# Shaping an antibody interface against an ArnR1-like protein

A phenylalanine projects from a helix of the target, with the antibody's heavy-chain loops gathered around its ring. The target is an ArnR1-like winged helix-turn-helix domain-containing protein from Macrococcus caseolyticus, possibly just one domain of it, and the binder is an antibody Fv. All structures and changes in binding described here are computed predictions, unconfirmed by measurement.

Target sequence: MLSLNEKLYQILESISTTGVPTCRDATRLFTLVDHLIFHKCIVKINESDSQQAKYRLTDKGEKMLKNLKK

Starting antibody: VH: QVQLQQSGPRLVRPSQTLSLTCAISGDSSSKTEIAWSWIRQSPSRGLEWLGRTMKTSRWFNDYAVSVKSRITVNPDTSRNQFTLQLNSVTPEDTALYYCARGDTDSDESGNYLDYWGQGTLVTVSS VL: QSALTQPASVSGSPGQSITISCTGTSSDDGFEFGRSWYQQHPDKAPKVLLYENTKRPSGVSSRFSGSKSGNTASLTISGLQAEDQADYHCSSFPLIPGIVFGGGTKLTVL

This is the structural model for those sequences.
């Protein structure tokens, strides 16, 4: 079971490396993605409903990821 | 400028549902993620955030743990308003209720409530 | 959760500077976007003064400044004026569940 900060770290790092949000503990994964979008930490980079959603980090999201690494 | 105008009853009996409406008017040039919140204020508890409805590509909600089992916040885009329903009220729900907007549209993406309604004092009493 | 602690009251004389503190708890769980401060005059809705610890929205006087060190945020009001007499509310913006408010501070200008 991962803490919220551990989940956020894995989600942001996976987006940074592959564009796809992943986490070993996927509870609340898409809720967290929705909040990251809302706070402008990530943006969706594809528009297809039939394709896996892909994202990139914003500058705000990169800053969050750096803060979580410590 | 954005204006938030509140309406709803000022007296509610215990065990009933408190329902409030917040009508939005004015310049809504913001085109991005917006949050619509309800907050209440009492002398004993100060300001207390209750919940919000948020729009990204879809609507979704957050609620404070203290009221999560009893609260619903709904957008009503056809009337440019949003509502609060708080079920099973007790006298502890007596407070001044505010609606407020959180705007993340600017490059300085604010994590704050930039426009507030005028407030509605709701008394829960027999 | 009321995890933000503010002094119940502070006072100052016109022209002085005053500081109001807002201390959160250490938490292993959750990210927050920083602290905000709201001013509230009697019978009025709160009005934002600062967000993200130090930023002022357009139209807010530079007499209001902010800082954060560790879990403690501070609001400083310089050149205190009679109209600064109000309640001041600290808040935090965790990613989830939402907005947290402190207990508020009543500022009296003597």
């Amino acid at each position: 079971m991962l803490s919220l900060n551990e989940k956020l770290y894995q989600i942001l790092e996976s987006i940074s490396t592959t564009g796809v949000p992943t986490c070993r503990d996927a509870t609340r994964l898409f809720t967290l993605v929705d909040h990251l979008i809302f706070h402008k930490c990530i943006v969706k980079i594809n528009e297809s409903d039939s394709q896996q959603a892909k994202y990139r980090l914003t500058d705000k999201g990169e800053k969050m990821l750096k803060n979580l690494k410590k | 400028q954005v204006q938030l105008q509140q309406s709803g009853p000022r007296l509610v009996r215990p065990s009933q549902t408190l329902s409030l409406t917040c009508a939005i008017s004015g310049d809504s040039s913001s085109k991005t993620e917006i949050a619509w919140s309800w907050i209440r204020q009492s002398p004993s508890r100060g300001l207390e955030w209750l919940g919000r409805t948020m729009k990204t590509s879809r609507w979704f909600n957050d609620y404070a743990v203290s009221v999560k089992s009893r609260i619903t916040v709904n957008p009503d885009t056809s009337r440019n308003q949003f509502t609060l329903q708080l079920n099973s009220v007790t006298p502890e729900d007596t407070a001044l209720y505010y609606c407020a907007r959180g705007d993340t549209d600017s490059d300085e993406s604010g994590n704050y409530l930039d426009y507030w309604g005028q407030g509605t004092l709701v008394t829960v009493s027999s | 959760q009321s995890a933000l602690t503010q002094p119940a009251s502070v006072s100052g004389s016109p022209g002085q500077s005053i500081t109001i503190s807002c201390t959160g708890t250490s938490s292993d769980d959750g990210f927050e976007f920083g602290r905000s401060w709201y001013q509230q005059h009697p019978d009025k809705a709160p009005k934002v003064l600062l967000y993200e610890n130090t930023k002022r929205p357009s139209g807010v006087s530079s007499r209001f400044s902010g800082s954060k060190s560790g879990n403690t945020a501070s609001l400083t009001i310089s050149g205190l004026q009679a109209e600064d007499q109000a309640d001041y509310h600290c808040s935090s913006f965790p990613l989830i569940p939402g907005i947290v408010f402190g207990g508020g501070t009543k500022l009296t200008v003597l």

Numbering runs sequentially along each chain, without an antibody numbering scheme. Each design is made from, and compared with, the current lead: the best design so far.

## Around target F38 and H35

At the start, heavy-chain E33, A35, M54, T56, F60 and T104 surround that phenylalanine, target F38. Nearby, target H35 meets heavy-chain F60 and D62 and light-chain L95 and I96.

Design 1 combines heavy-chain M54L with light-chain I96V and ranks about the same. Leucine takes over methionine's nonpolar contact with target F38. The shorter valine keeps target H35 but trades target R28 and L32 for L4, while light-chain F33 loses target M64. These conservative swaps seem tolerated, but a tie leaves the current lead in place.

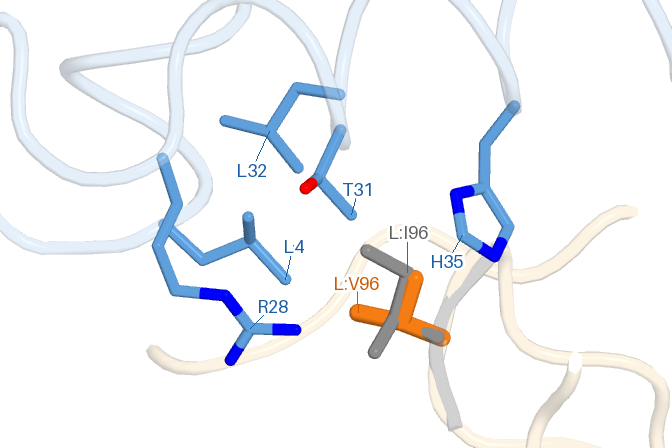
Light-chain I96V is shown with target L4, R28, L32 and H35, the old side chain in gray, the new in orange and the target in blue. These views use one predicted model apiece and draw its polar contacts as dashes; the description keeps to bonds found in a majority of the models.

Design 2, heavy-chain T56F and T104F, ranks worse. Heavy-chain F56 keeps target I37 but loses target F38, which heavy-chain F104 still touches. A new backbone hydrogen bond between light-chain S27 and target N5 does not rescue the design. Two added rings may crowd an already surrounded phenylalanine.

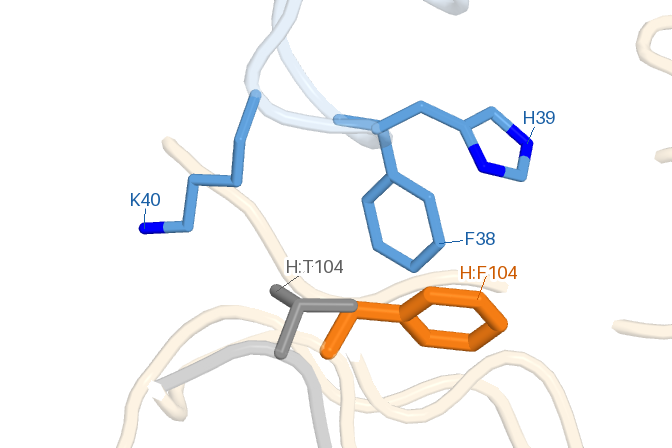
Heavy-chain T104F appears beside target F38, H39 and K40.

Heavy-chain R52S and T104Q, in design 3, leave the ranking essentially unchanged. The arginine only grazes target H35 and H39, so serine has little to lose. Glutamine keeps target F38 and adds packing and a backbone hydrogen bond with target K40. Extra contacts do not guarantee a predicted gain.

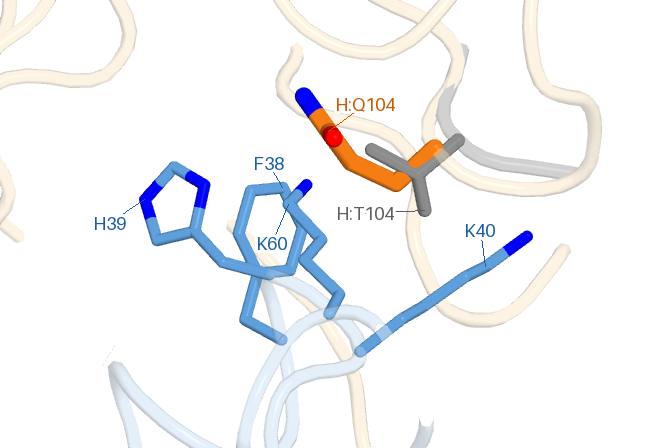
Heavy-chain T104Q is drawn with target F38, H39, K40 and K60.

Design 4 pairs heavy-chain F60R with light-chain F31H, for a predicted loss. In the current lead, heavy-chain F60 lies across target D34, H35 and F38, and light-chain F31 covers target M64 and L68. The edited complex cannot be modelled reliably, so its contacts are unknown. Replacing nonpolar rings with charged or polar groups plausibly costs packing.

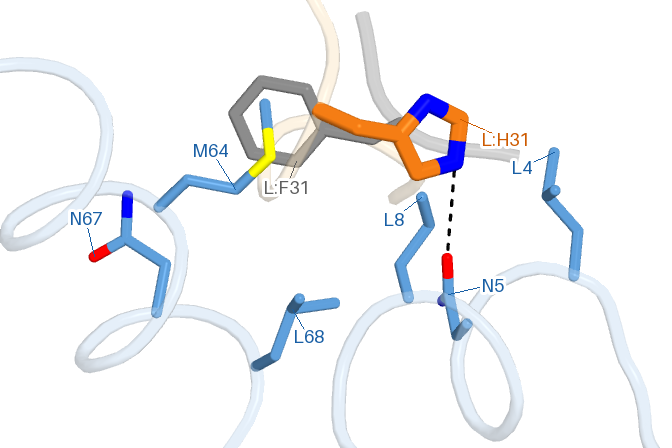
Light-chain F31H is shown near target N5, L8, M64 and L68.

With heavy-chain R58S and light-chain I96D, design 5 ranks worse. Serine gives up the salt bridge to target D34. Aspartate forms one with target R28 but abandons isoleucine's contacts with target L32 and H35. Heavy-chain F60 and D62 also stop packing against target H35, suggesting that the new charge pair cannot make up for uncovering the histidine.

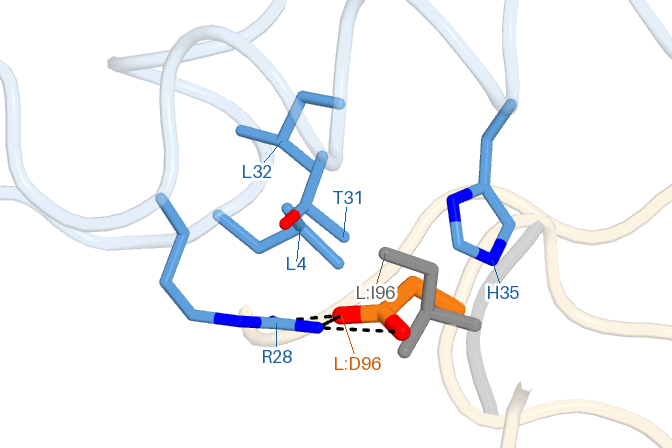
Light-chain I96D appears with target R28, L32 and H35.

## Target H39, K40 and the light-chain side

Design 6 introduces heavy-chain E33W and S106W with light-chain L95M, and the result is a predicted loss. Both tryptophans rest against target K40, and heavy-chain W33 also reaches target I37 while keeping F38. Methionine retains target H35 and H39 but exchanges target L8 and L36 for M64. Branched leucine may fit this nonpolar patch better, or the tryptophans may be too bulky.

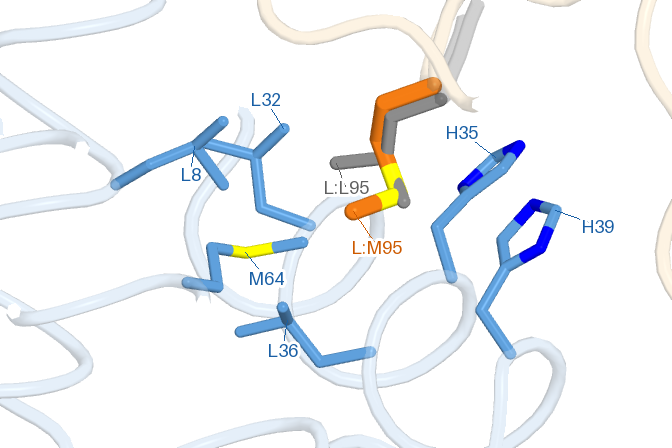
Light-chain L95M is drawn among target L8, H35, L36, H39 and M64.

Design 7, heavy-chain T32S and light-chain D29G, ranks level with the current lead. Neither residue at heavy-chain position 32 engages the target consistently. The aspartate only brushes target L4 and N5, and glycine's new backbone hydrogen bond to target N5 brings no evident advantage.

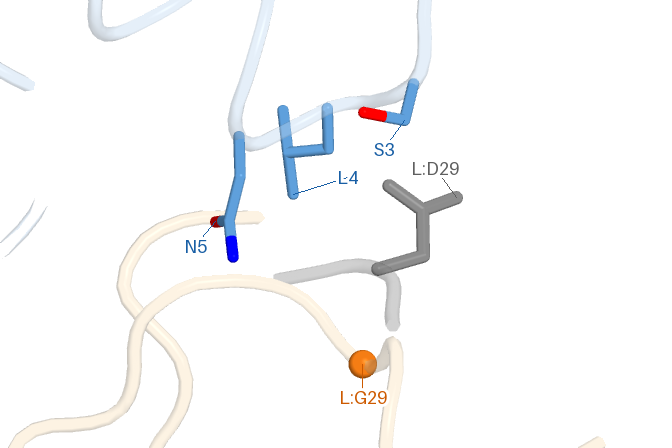
Light-chain D29G is shown beside target S3, L4 and N5.

Heavy-chain R58H and D105E join light-chain F33L in design 8, with no clear predicted change. Histidine replaces the salt bridge to target D34 with a hydrogen bond, and glutamate loses the backbone hydrogen bond to target K40. Light-chain F33 spans target H39, C41, K60 and M64, whereas leucine reaches only H39. Heavy-chain N111 also loses its hydrogen bond to that histidine. The contacts do not explain why these losses cost so little.

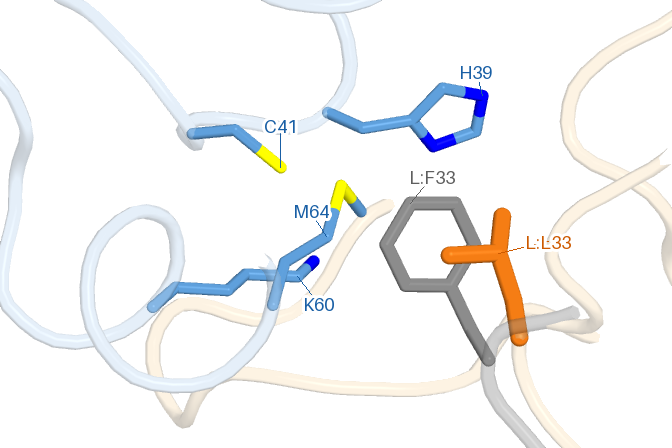
Light-chain F33L appears with target H39, C41, K60 and M64.

Design 9 carries heavy-chain D105S and N111S and ranks about the same. The serines drop the hydrogen bonds to target K40 and H39, respectively, and light-chain L95 loses target L36. Those bonds may be worth little, as often happens when water can replace them.

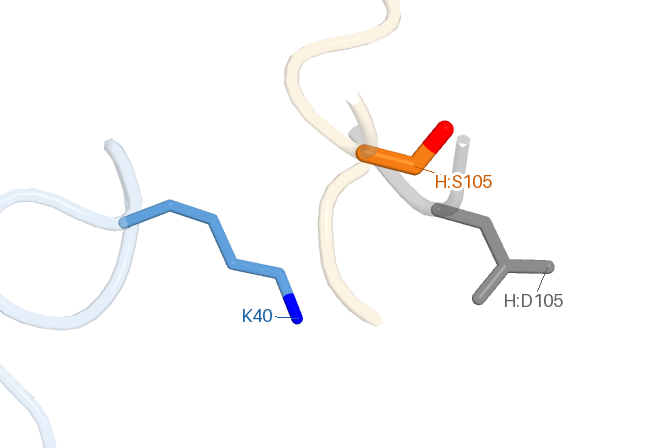
Heavy-chain D105S is drawn next to target K40.

Light-chain F31W and F33V give design 10 a predicted loss. Tryptophan keeps target M64 but shifts from target L68 to K60. Valine holds none of the old ring's contacts, and heavy-chain N111 loses its bond to target H39. Given that leucine is tolerated, light-chain position 33 may need enough nonpolar reach to touch that histidine.

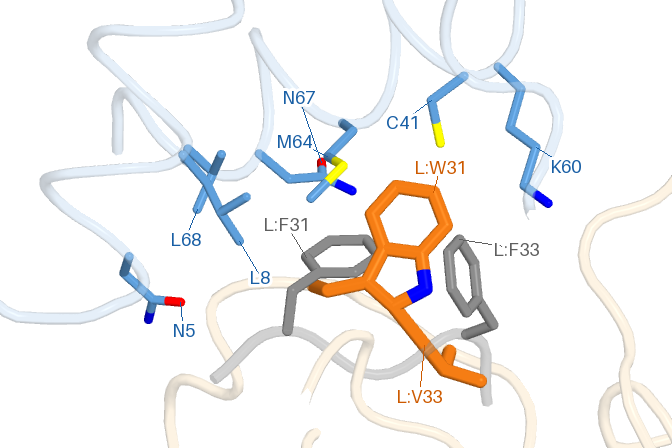
Light-chain F31W and F33V are shown with target C41, K60, M64 and L68.

Design 11, with heavy-chain T56D and S109G and light-chain L95W, ranks far worse. No trustworthy arrangement of the complex emerges, leaving only the old contacts as clues. Aspartate would put a charge beside nonpolar target I37 and F38, and tryptophan may overfill leucine's space among target L8, H35, L36 and H39. Heavy-chain S109 only skims target K60 and has less to lose.

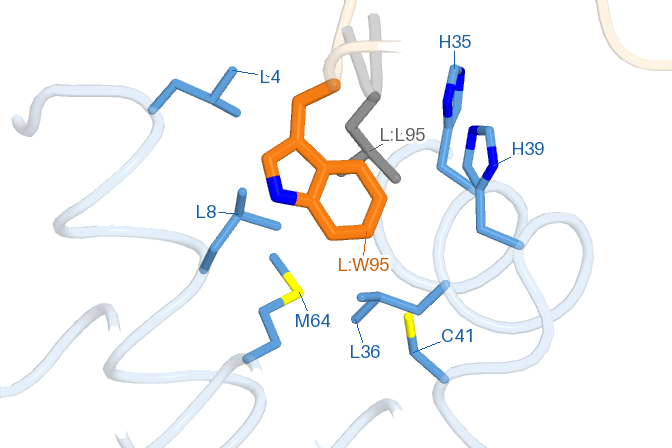
Light-chain L95W appears among target L8, H35, L36 and H39.

## The loops facing target I37 to K40

Design 12 combines heavy-chain T56V and N111L with light-chain F93D and ranks better. Valine keeps threonine's branched shape and its contacts with target I37 and F38, but replaces a hydroxyl with a methyl. Leucine trades asparagine's hydrogen bond to target H39 for contact with target F38. Light-chain D93 now hydrogen-bonds to target H39, from a position that previously made no lasting contact.

Meanwhile, heavy-chain T104 loses target F38 and light-chain L95 loses target L36. A more nonpolar setting for target F38 may explain the predicted gain, although no edit is isolated. All three carry forward in the current lead.

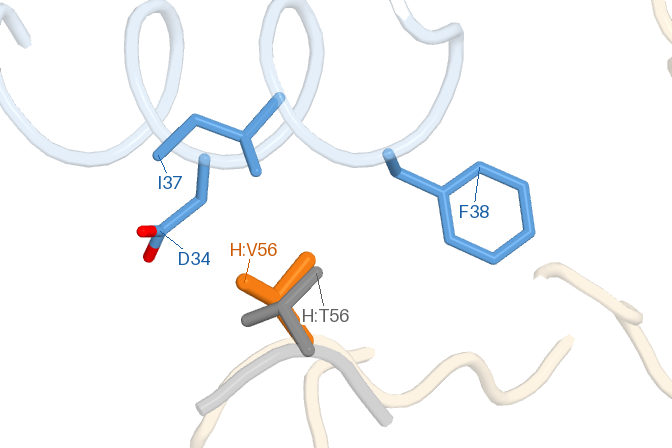
Heavy-chain T56V is drawn with target D34, I37 and F38.

Heavy-chain T32D and E33W with light-chain F33H make design 13, which ranks worse. Aspartate loses a faint contact with target K40, while tryptophan adds target I37 to F38 and K40. Histidine gives up phenylalanine's contacts with target H39, K60 and M64, and light-chain D93 loses its bond to target H39. Light-chain F31 trades a backbone bond with target N5 for contact with C41, and light-chain I96 moves from target L32 to L4. Heavy-chain W33 and a disengaged light-chain position 33 each feature in earlier predicted losses, so either could contribute.

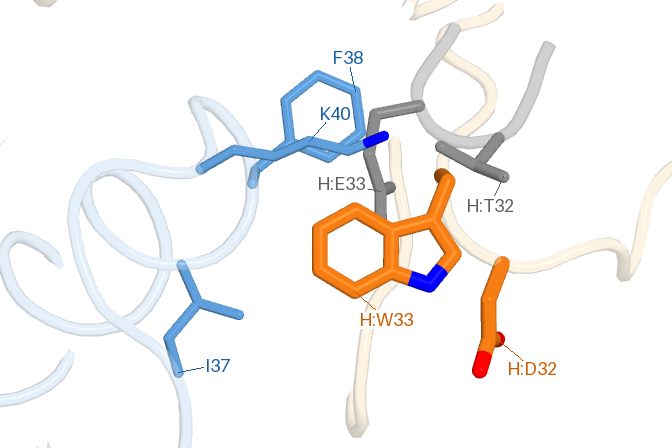
Heavy-chain E33W and T32D are shown near target I37, F38 and K40.

Design 14, heavy-chain I34A and light-chain P94E, yields a predicted gain. Alanine, like isoleucine, hardly reaches target F38, and glutamate loses proline's slight contact with target L4. Elsewhere, heavy-chain T104 regains target F38, heavy-chain L111 adds target H39, and heavy-chain E108 forms a backbone hydrogen bond with target K60.

In exchange, heavy-chain E33 eases off target K40, light-chain I96 loses target L32, and light-chain D93 loses its bond to target H39. The edited residues' own contacts do not explain the outcome, so the edits may act by reshaping their loops. Both enter the current lead.

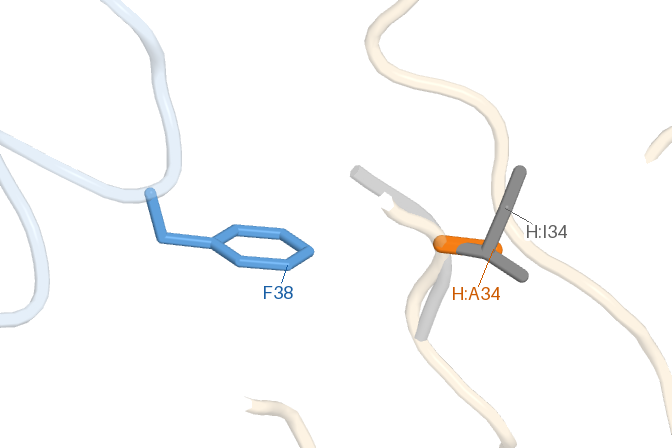
Heavy-chain I34A appears beside target F38.

## The heavy-chain edge near target D34

In design 15, heavy-chain E33M and S57T produce neither a clear predicted gain nor a loss. Methionine settles against target F38, which glutamate now only grazes, while heavy-chain position 57 stays disengaged. Heavy-chain V56 loses target D34 and light-chain F33 loses target M64, perhaps offsetting the added packing.

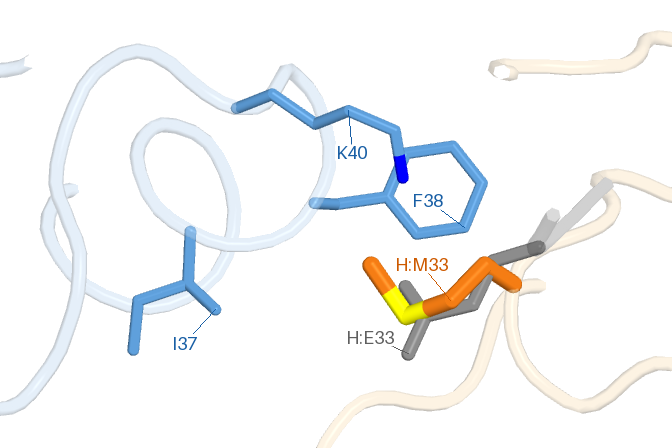
Heavy-chain E33M is drawn with target I37, F38 and K40.

Design 16 brings together heavy-chain F60I and T104S and light-chain D29V, and ranks about the same. Isoleucine keeps target D34 and H35 but loses F38, which serine also scarcely reaches. Valine gains a backbone hydrogen bond to target N5. New contacts from heavy-chain M54 to target H35 and from light-chain F33 to target C41 may help compensate.

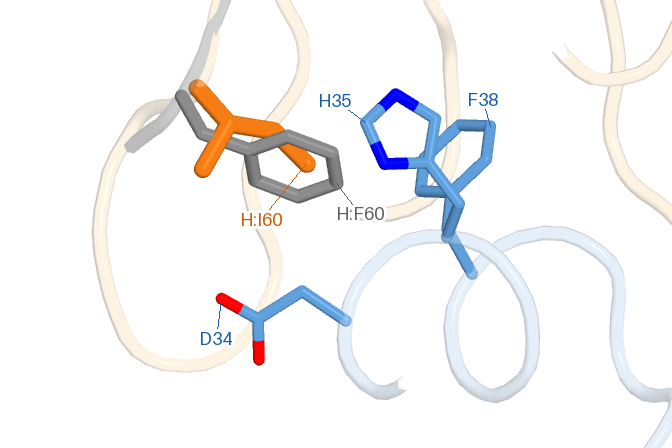
Heavy-chain F60I is shown beside target D34, H35 and F38.

Heavy-chain E33M, S57T and F60I leave design 17 on a par with the current lead. Methionine meets target I37 and F38, threonine hydrogen-bonds to target D34, and isoleucine retains only target H35. Heavy-chain M54 gains target H35, heavy-chain L111 loses target H39, and light-chain F33 swaps target M64 for C41. Only the isoleucine separates this design from design 15, suggesting that heavy-chain position 60 need not be aromatic.

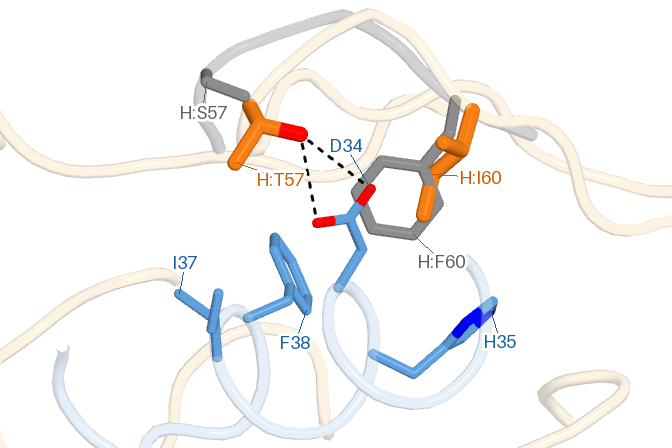
Heavy-chain F60I and S57T appear with target D34, H35, I37 and F38.

## The whole interface

Design 14 is the best overall, carrying heavy-chain I34A, T56V and N111L and light-chain F93D and P94E. It ranks far better than the starting antibody, and its interface is predicted with moderate confidence.

Its sequence: VH: QVQLQQSGPRLVRPSQTLSLTCAISGDSSSKTEAAWSWIRQSPSRGLEWLGRTMKVSRWFNDYAVSVKSRITVNPDTSRNQFTLQLNSVTPEDTALYYCARGDTDSDESGLYLDYWGQGTLVTVSS VL: QSALTQPASVSGSPGQSITISCTGTSSDDGFEFGRSWYQQHPDKAPKVLLYENTKRPSGVSSRFSGSKSGNTASLTISGLQAEDQADYHCSSDELIPGIVFGGGTKLTVL

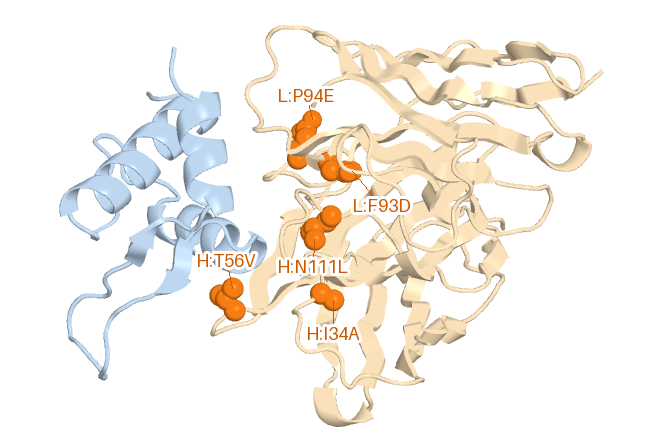
The whole complex shows the target in pale blue and the antibody in pale orange, with side chains that differ from the start as orange spheres.

Because the edits come in groups, preferences at single positions remain inferences. The predictions favor moderately sized nonpolar side chains around target F38, such as heavy-chain M54, V56 and L111. Target H35 is best kept covered, with phenylalanine or isoleucine at heavy-chain position 60, leucine at light-chain 95, isoleucine or valine at light-chain 96, and a hydrogen bond from heavy-chain D62. Target D34 suits a polar partner with reach, arginine or histidine, at heavy-chain 58. Light-chain F31 and F33 cover the patch around target M64, and leucine appears tolerable in place of the latter. Heavy-chain A34 and light-chain E94 are favored as a pair despite little direct contact.

The predictions disfavor designs that place large rings at heavy-chain 33, 56 or 104, put charge into the packing at heavy-chain 56 or 60 or light-chain 96, replace light-chain L95 with longer or bulkier residues, or pull light-chain 33 away from the target.